# An antibody Fv against the iron-binding protein IscA

The target is IscA from Actinomycetes, an iron-binding protein involved in Fe-S cluster assembly. The site combines its N-terminal segment and adjoining helix, a largely hydrophobic strand surface with an acidic turn, and a glutamine-rich stretch near the C-terminus.

Target sequence: MLVFTPTAIEVVRTITSAEGVPDGSGLRIAATTDGGQPGALEMSITPGPEEDDQVLAGEGTHVFLDPLAAVYLDDKILDAEVTDDGQVAFALGEQQQDQTPEAQA

Starting Fv: VH: EVQLVQSGAEVKKPGSSVKVSCKASGGDFKYAFISWVRQAPGQGLEWMGVIDVFFTPTNYAQKFQGRVTITADESTSTAYMELSSLRSEDTAVYYCARTDEESPYSFALHYWGQGTLVTVSS VL: NFMLTQPHSVSESPGKTVTISCTRSSGSIGSRYVQWYQQRPGSAPTTVIYDNTKRPSGVPDRFSGSIDSSSNSASLTISGLKTEDEADYYCQSYDPSNSEVVFGGGTKLTVL

Co-folded model of the target and the binder:
């Protein structure tokens, strides 16, 4: 299953509950195909899931995974950080990595 | 100090279902992963499944697919495991176990409940 | 899909050192973290090693974990063996390919 760090959960909650974002909005993660393999991931804020999305919902936080993204992400860790200029960056890691992300200078 | 306290022992008839509870205290339950592990008398540990408490997706061991349901209630900090269509070979001690919220990545079972004996007999 | 194989039993005298092996059947032992659990008779398991080498708070430093890529195995080493160390020991890893937690079969440690 896709693992979210606590930071990633709180970042998703913050960006999907911002003023002007419709209720029920979530982070949507979609994959492009390249010969049946995911080529790249796209992340966006959407007001709801697409018809075949996997829906992850908890305490005012929504994530929508298209079917290819759900398969690709099944062994990944989604992390997030807020950069020095206040921007959000998402990062993917393998579940075999260190148990606690290191702070980077 | 994370603690997991499970519901009491149960005696069940074949063909029935059992639902075991696991109440957590300490730590932050909402970021936890809760696994259920059973141990038949004189046997080793057998993993049944896991739930991500926050988003509630589950993974079940293939052996239990279709018979086990794992749920969590964040408002009461309680996880549940329900096993249906019970057979005598389901007689076992059932444990809940929890990851550390700072390191869920390895699915390490950092904290264990005391166990719940479920006896299935006619 | 992989299995973790442990010796059925090991024994050693108090004060000595024992090593319990955990061999992975396919894929690299180093690709996923390995945990070790102690279960005394009649008790719930407790964690003695997580993430290959780390000890939870309260676990004495005479317990250590290691990985050996050449034998494709993990090891739990207990030095200064005490009679209270007599227990069953399980290794555990996670197989993300089928989303399953994998336990070893367990090793009964007898302290003679």
């Amino acid at each position: 299953m896709l693992v979210f760090t606590p930071t990633a959960i709180e970042v998703v909650r913050t960006i999907t509950s911002a003023e002007g974002v419709p209720d029920g909005s979530g982070l949507r993660i979609a994959a492009t195909t390249d010969g049946g393999q995911p080529g790249a991931l796209e992340m966006s804020i959407t007001p709801g899931p697409e018809e075949d999305d996997q829906v992850l919902a908890g305490e005012g936080t929504h994530v929508f995974l298209d079917p290819l993204a759900a398969v690709y992400l099944d062994d990944k860790i989604l992390d997030a950080e807020v950069t020095d200029d206040g921007q959000v960056a998402f990062a993917l890691g393998e579940q075999q990595q260190d148990q606690t992300p290191e702070a980077q200078a | 100090e994370v603690q997991l306290v499970q519901s009491g022992a149960e005696v069940k008839k074949p063909g029935s279902s059992v639902k075991v509870s696991c109440k957590a205290s300490g730590g932050d339950f909402k970021y936890a992963f809760i696994s259920w592990v059973r141990q038949a008398p004189g046997q080793g540990l057998e993993w049944m499944g896991v739930i991500d408490v926050f988003f509630t997706p589950t993974n079940y061991a293939q052996k239990f697919q279709g018979r086990v349901t794992i749920t969590a209630d964040e408002s009461t900090s309680t996880a549940y495991m329900e096993l249906s269509s019970l057979r005598s070979e389901d007689t076992a001690v059932y444990y809940c176990a929890r990851t550390d919220e700072e390191s869920p990545y390895s699915f390490a079972l950092h904290y264990w409940g005391q166990g719940t004996l479920v006896t299935v007999s006619s | 899909n992989f299995m973790l194989t442990q010796p059925h039993s090991v024994s050693e005298s108090p004060g000595k050192t024992v090593t319990i092996s955990c061999t992975r059947s396919s894929g690299s032992i180093g690709s996923r973290y390995v945990q070790w659990y102690q279960q005394r008779p009649g008790s719930a398991p407790t964690t003695v090693i997580y993430d290959n080498t780390k000890r939870p708070s309260g676990v004495p430093d005479r317990f250590s974990g290691s990985i050996d890529s050449s034998s494709n195995s993990a090891s739990l080493t207990i030095s200064g063996l005490k009679t209270e160390d007599e227990a069953d020991y399980y290794c555990q890893s996670y197989d993300p390919s089928n989303s399953e937690v994998v336990f070893g079969g367990g090793t009964k440690l007898t302290v003679l």

Residues are numbered sequentially along each chain, not by an antibody scheme. Every structure and every effect here is computed rather than measured.

At the outset, heavy-chain Phe54 and Phe55 lie between the target's helix and strands, heavy-chain Lys30 and Tyr31 meet the helix, and the light chain faces the C-terminal stretch. Each trial modifies the best design so far, the incumbent, and its replacements carry forward only where stated.

## The heavy-chain H2 and H3 loops

Trial 1 tests heavy-chain D52L+Y105H+F107Q, and the predicted verdict is strongly detrimental. In the incumbent, Asp52 grazes target Met1 and Leu2, Tyr105 rests against target Ile77 and Gln99, and Phe107 covers target Val3. Making two aromatic positions more polar may cost packing, but the variant cannot be placed reliably, and no single replacement can be blamed.

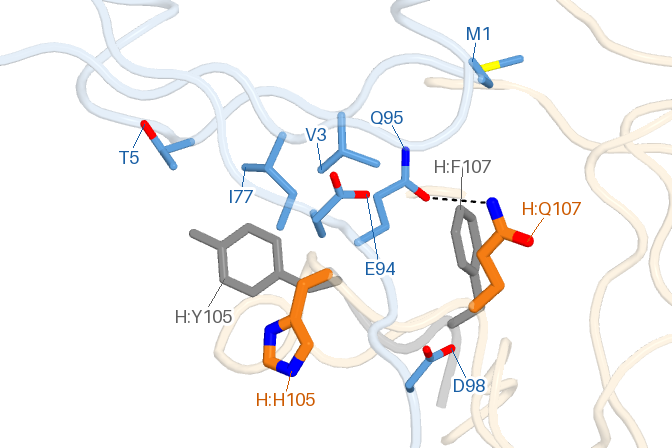
Heavy-chain Y105H+F107Q near target Val3 and Ile77, with old side chains gray, new ones orange and target residues blue. Throughout, dashed lines are the polar contacts of just the one model drawn; only those that persist from model to model count as bonds in the text.

Trial 2 sets heavy-chain F55Y + light-chain D51I against the incumbent: the variant is predicted to bind far more weakly. Phe55 nestles among target Phe4, Ile9, Leu56, Ala57, Thr61 and Val63, whereas Asp51 makes no consistent contact. Burying a hydroxyl in that greasy pocket is the likelier problem, though the replacements come together and yield no trustworthy pose.

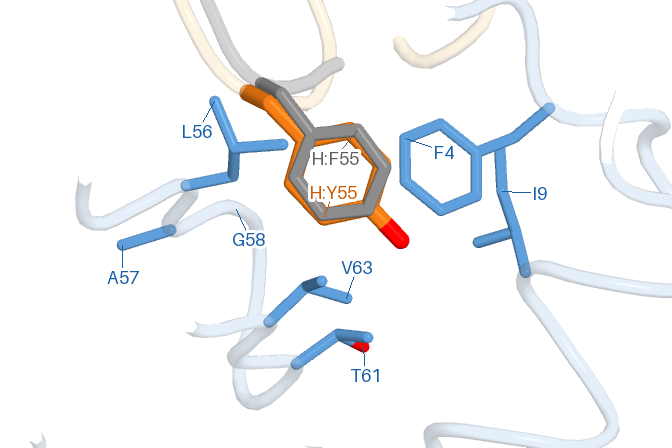
Heavy-chain F55Y, laid onto the earlier pose, among target Phe4, Ile9, Leu56 and Val63.

Introduced in trial 3, heavy-chain T58Y produces a loss in predicted binding. Threonine and tyrosine both merely brush target Met1, so the ring adds little. Elsewhere, light-chain Tyr94 gains a hydrogen bond to the Met1 backbone, but heavy-chain Lys30 loses its salt bridge to target Glu59, perhaps a poor exchange.

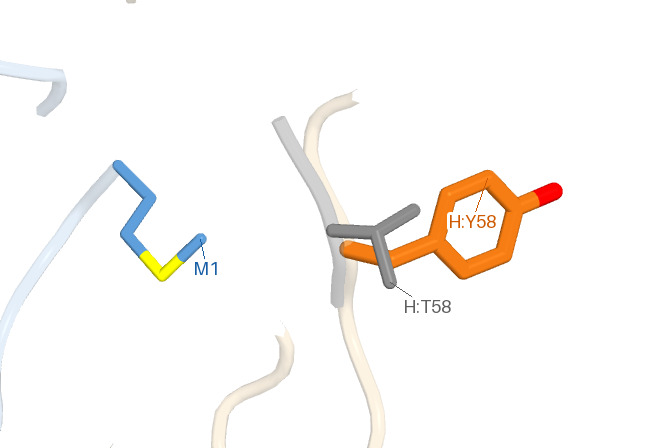
Heavy-chain T58Y beside target Met1.

## The light-chain L2 and L3 loops

Trial 4 is light-chain K54H, and its computed consequence for complex formation is negligible. Neither side chain engages the target steadily. A hydrogen bond from light-chain Tyr33 to the backbone of target Asp98 disappears at no evident cost, and Lys54 stays.

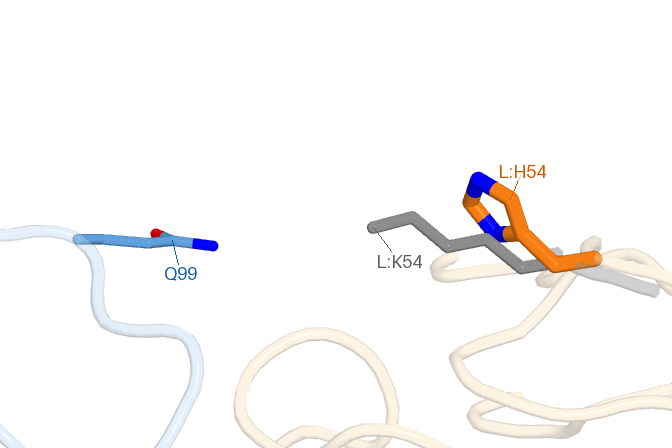
Light-chain K54H with target Gln99.

For light-chain P96V in trial 5, the predicted verdict is beneficial. Proline only skims target Asp74 and Asp75, while valine settles against Asp75, Gln95 and Gln96. Its branched side chain probably fills the space better, since even polar residues offer methylene groups to lean on. Val96 joins the incumbent.

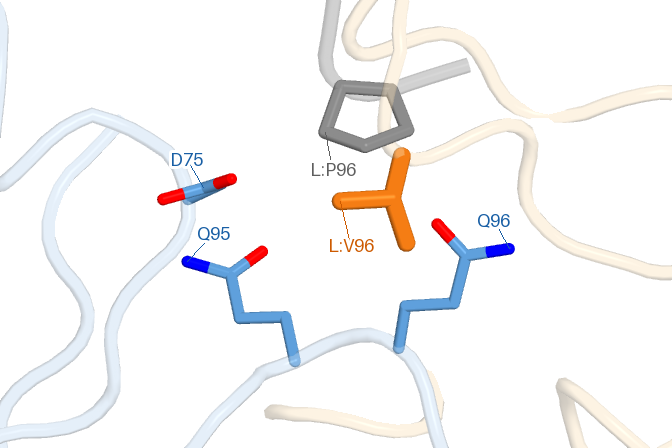
Light-chain P96V with target Asp75, Gln95 and Gln96.

## The tip of H2

So, in trial 6, heavy-chain F54S versus the incumbent: the variant is expected to bind much more weakly. The ring spans target Ile9, Gly58, Glu59 and Thr61, linking helix to turn, whereas serine reaches only Ile9. Heavy-chain Thr56 picks up hydrogen bonds to the backbone of target Ala57, but these apparently cannot repay the lost aromatic surface.

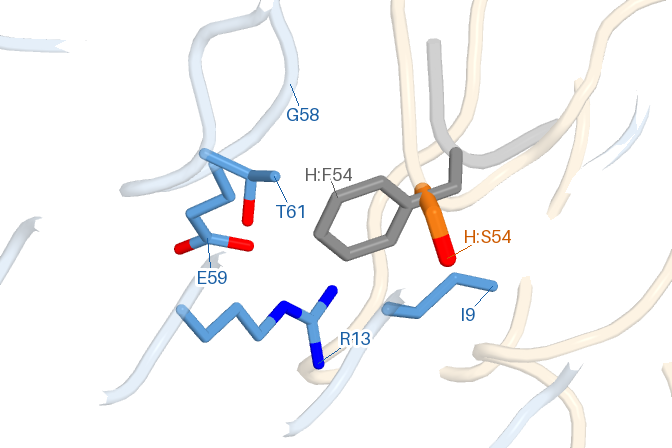
Heavy-chain F54S with target Ile9, Gly58, Glu59 and Thr61.

## Around the glutamine-rich stretch

Introduced together in trial 7, light-chain S31Y+Y33K+V96G lower predicted binding. Tyr31 still touches target Gln96 but lacks serine's backbone hydrogen bond with Gln97. Lys33 gives up the tyrosine's contact with target Gln97, and Gly96 surrenders valine's packing on target Asp75, Gln95 and Gln96. Any of these losses could contribute.

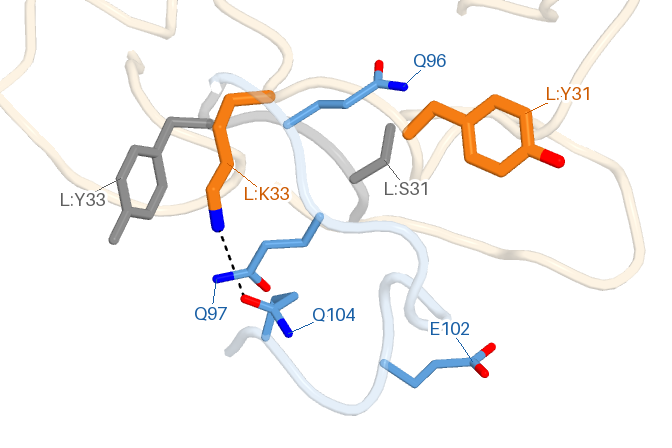
Light-chain S31Y+Y33K with target Gln96 and Gln97.

Trial 8, light-chain G30S+T53S, makes essentially no difference to modelled complex formation. Position 30 stays at the fringe of target Gln97 and Asp98. Ser53 finds the target's last residue, Ala105, but touching a presumably mobile chain end seems worth little. Neither replacement is kept.

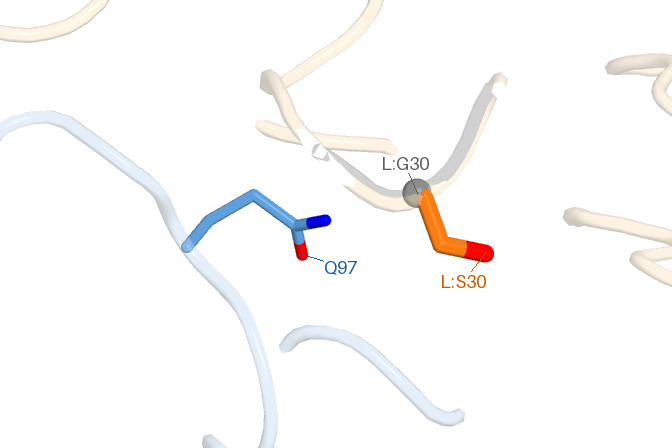
Light-chain G30S near target Gln97, with the old binder laid onto the new pose.

Trial 9 tests heavy-chain D28T+Y105S, and the computed verdict is favorable. Tyr105 has been lying against target Val3 and Ile77; Ser105 instead makes a backbone-to-backbone hydrogen bond with target Gln96, so the smaller residue may let the main chains approach. Position 28 has no steady contact either way, although removing a negative charge could help against this acidic target. Both replacements carry forward, their shares unresolved.

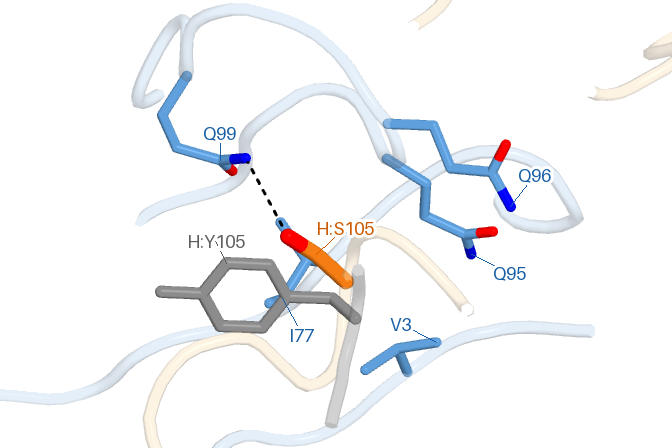
Heavy-chain Y105S with target Val3, Ile77 and Gln96.

## The target's helix and N-terminal segment

Trial 10 compares heavy-chain Y31E + light-chain N52D with the incumbent: predicted binding is far weaker. Tyr31 covers target Pro6 and Ile9 and hydrogen-bonds to Glu10; glutamate keeps only the Pro6 contact. Light-chain Asp52 gains a hydrogen bond to target Thr100 but sits close to Asp98. Lost packing and added negative charge are both plausible causes.

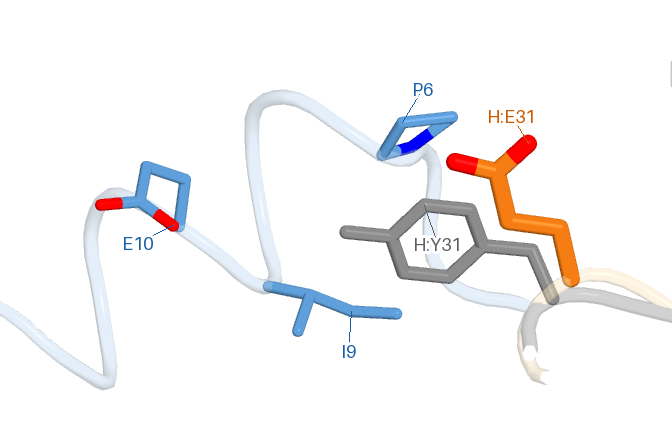
Heavy-chain Y31E with target Pro6, Ile9 and Glu10.

Introduced in trial 11, heavy-chain Y31E+D52Q+P57T produces a large loss in predicted binding. Gln52 lies against target Met1 and hydrogen-bonds to the backbone of Leu2 and Phe4, much more than aspartate does. However, Glu31 again lets go of target Ile9 and Glu10, and Thr57 loosens proline's contact with target Leu56. Suspicion falls on Y31E, which is shared with the previous trial.

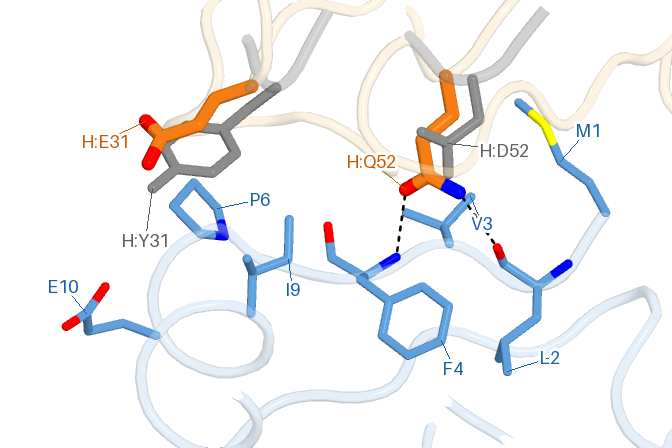
Heavy-chain Y31E+D52Q with target Met1, Leu2, Phe4, Pro6 and Glu10.

Trial 12 is heavy-chain K30S+Y31E+F33L, and the expected consequence for complex formation is a severe loss. It removes the lysine that pairs with target Glu10 and Glu59, the tyrosine on the helix, and the ring covering target Met1 and Val3. No dependable pose emerges, so what the new side chains do is unknown.

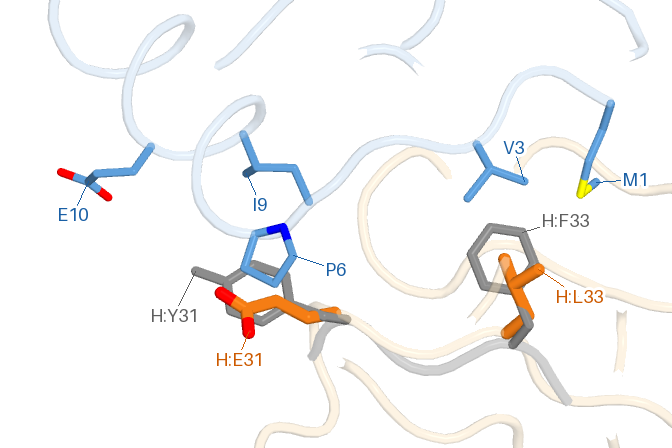
Heavy-chain Y31E+F33L with target Met1, Val3, Pro6 and Glu10.

Trial 13 takes heavy-chain D52Q alone; the predicted verdict is detrimental. Glutamine contacts target Phe4 and bonds to its backbone, but heavy-chain Pro57 trades target Leu56 for Met1, and heavy-chain Lys30 loses its bridge to target Glu59. In this setting, the new hydrogen bond seems to come at the expense of the surrounding fit.

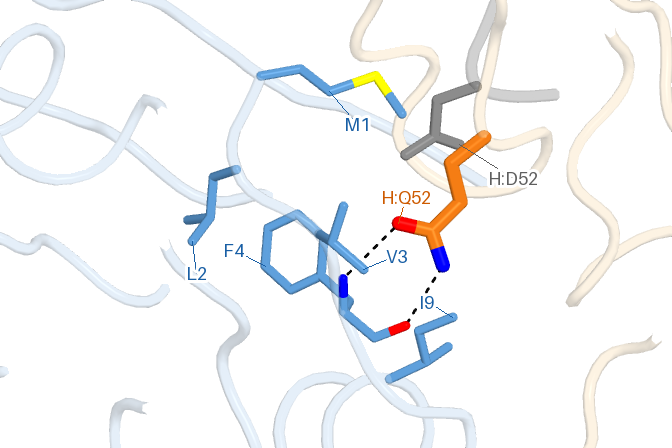
Heavy-chain D52Q with target Met1, Leu2 and Phe4.

So, in trial 14, heavy-chain D52Q+P57T + light-chain R32S versus the incumbent: the variant is predicted to bind more tightly. Gln52 bonds to the backbone of both target Leu2 and Phe4, and joins Thr57 against target Met1. Ser32 keeps arginine's contact with target Gln96 while dropping Gln97. Nearby, heavy-chain Ser105 and light-chain Tyr33 gain hydrogen bonds to target Gln95 and Gln96, respectively.

Removing proline may let the glutamine seat properly, and removing arginine may make room for the target's tail, but neither effect is isolated. All three replacements are kept. The same heavy-chain pair appears in trial 11, which strengthens the case against Y31E.

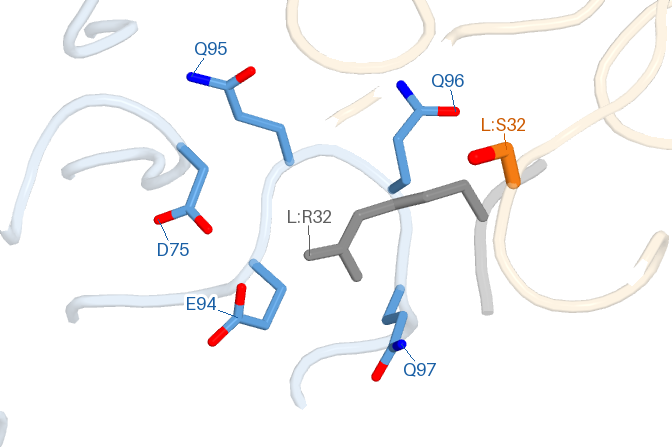
Light-chain R32S with target Gln95, Gln96 and Gln97.

## H2 and H3 around target Met1 and Val3

Introduced in trial 15, heavy-chain T57W+P104W sharply reduces modelled binding. Both tryptophans touch more of the target: Trp57 adds Leu2 and Leu56 to Met1, and Trp104 adds Thr5 to Val3. Yet heavy-chain Lys30, Gln52 and Ser105 lose interactions with target Glu59, Met1 and Gln95, respectively. The extra bulk probably disturbs how the loops sit.

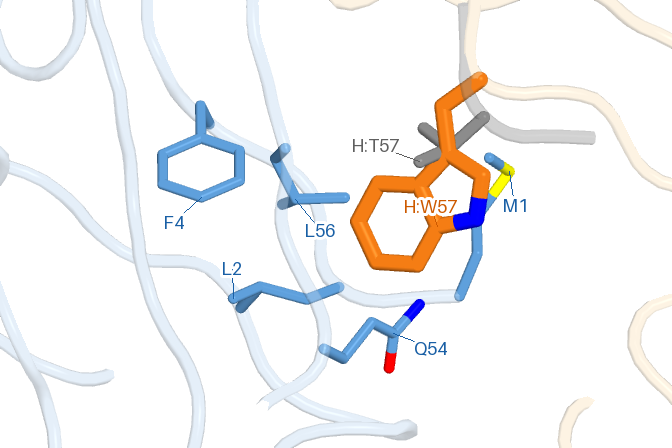
Heavy-chain T57W with target Met1, Leu2 and Leu56.

Trial 16, heavy-chain S106P, leaves predicted complex formation about the same. Proline has no amide hydrogen, and it exchanges serine's backbone hydrogen bond to target Gln96 for packing against Val3. Heavy-chain Ser105 loses its hold on target Ile77 and Gln95, while hydrogen bonds to target Met1 and Gln97 appear elsewhere. The changes seem to cancel, and Ser106 stays.

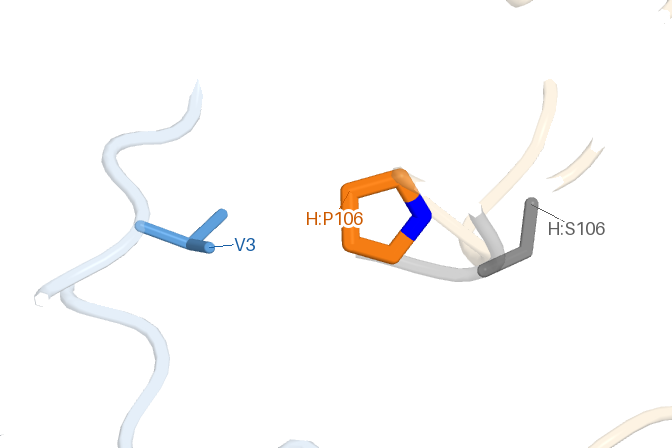
Heavy-chain S106P near target Val3, with the old binder laid onto the new pose.

For heavy-chain T57F in trial 17, the computed verdict is detrimental. Like tryptophan, phenylalanine reaches target Met1, Leu2 and Leu56. Again heavy-chain Lys30 loses target Glu59, and heavy-chain Ser105 now loses its hydrogen bonds to both target Gln95 and Gln96. A large ring here appears to cost more across the interface than it gains locally.

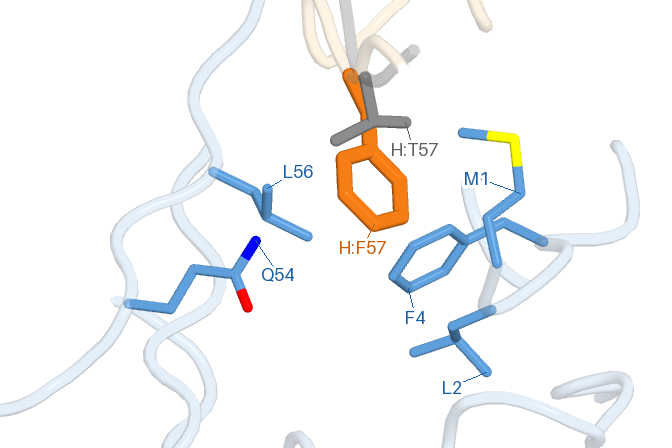
Heavy-chain T57F with target Met1, Leu2 and Leu56.

## The whole interface

The best design is the one from trial 14, carrying heavy-chain D28T+D52Q+P57T+Y105S and light-chain R32S+P96V. It is predicted to bind far better than the starting Fv, and its interface is modelled with confidence.

Final Fv: VH: EVQLVQSGAEVKKPGSSVKVSCKASGGTFKYAFISWVRQAPGQGLEWMGVIQVFFTTTNYAQKFQGRVTITADESTSTAYMELSSLRSEDTAVYYCARTDEESPSSFALHYWGQGTLVTVSS VL: NFMLTQPHSVSESPGKTVTISCTRSSGSIGSSYVQWYQQRPGSAPTTVIYDNTKRPSGVPDRFSGSIDSSSNSASLTISGLKTEDEADYYCQSYDVSNSEVVFGGGTKLTVL

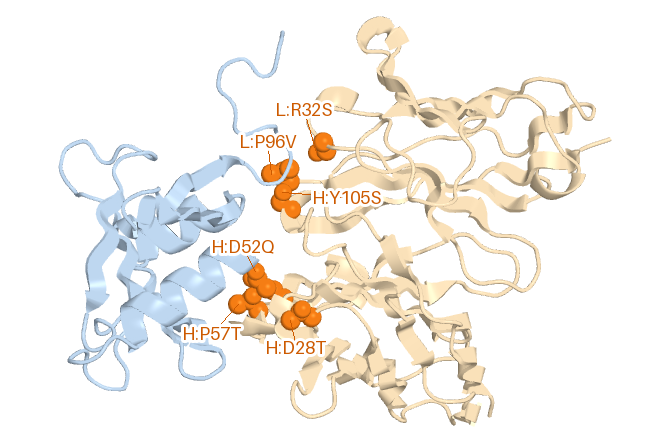
The final complex, with the target pale blue, the binder pale orange and side chains that differ from the start as orange spheres.

The predictions favor an aromatic core: heavy-chain Phe54 between the target's helix and turn, Phe55 in the hydrophobic pocket, and Tyr31 on the helix. Beside them, heavy-chain Lys30 supplies a positive charge for target Glu10 and Glu59; every variant seen to lose the Glu59 bridge fares worse.

Around that core, they favor modest side chains and hydrogen bonds involving backbone. Heavy-chain Gln52 suits the target's N-terminal segment when accompanied by heavy-chain Thr57 and light-chain Ser32, but not alone. Heavy-chain Ser105 and light-chain Tyr33 and Val96 gather around target Gln96. The predictions argue against shrinking the core aromatics or making them more polar, placing acids near the target's own carboxylates, and putting large rings at heavy-chain 57 or 58.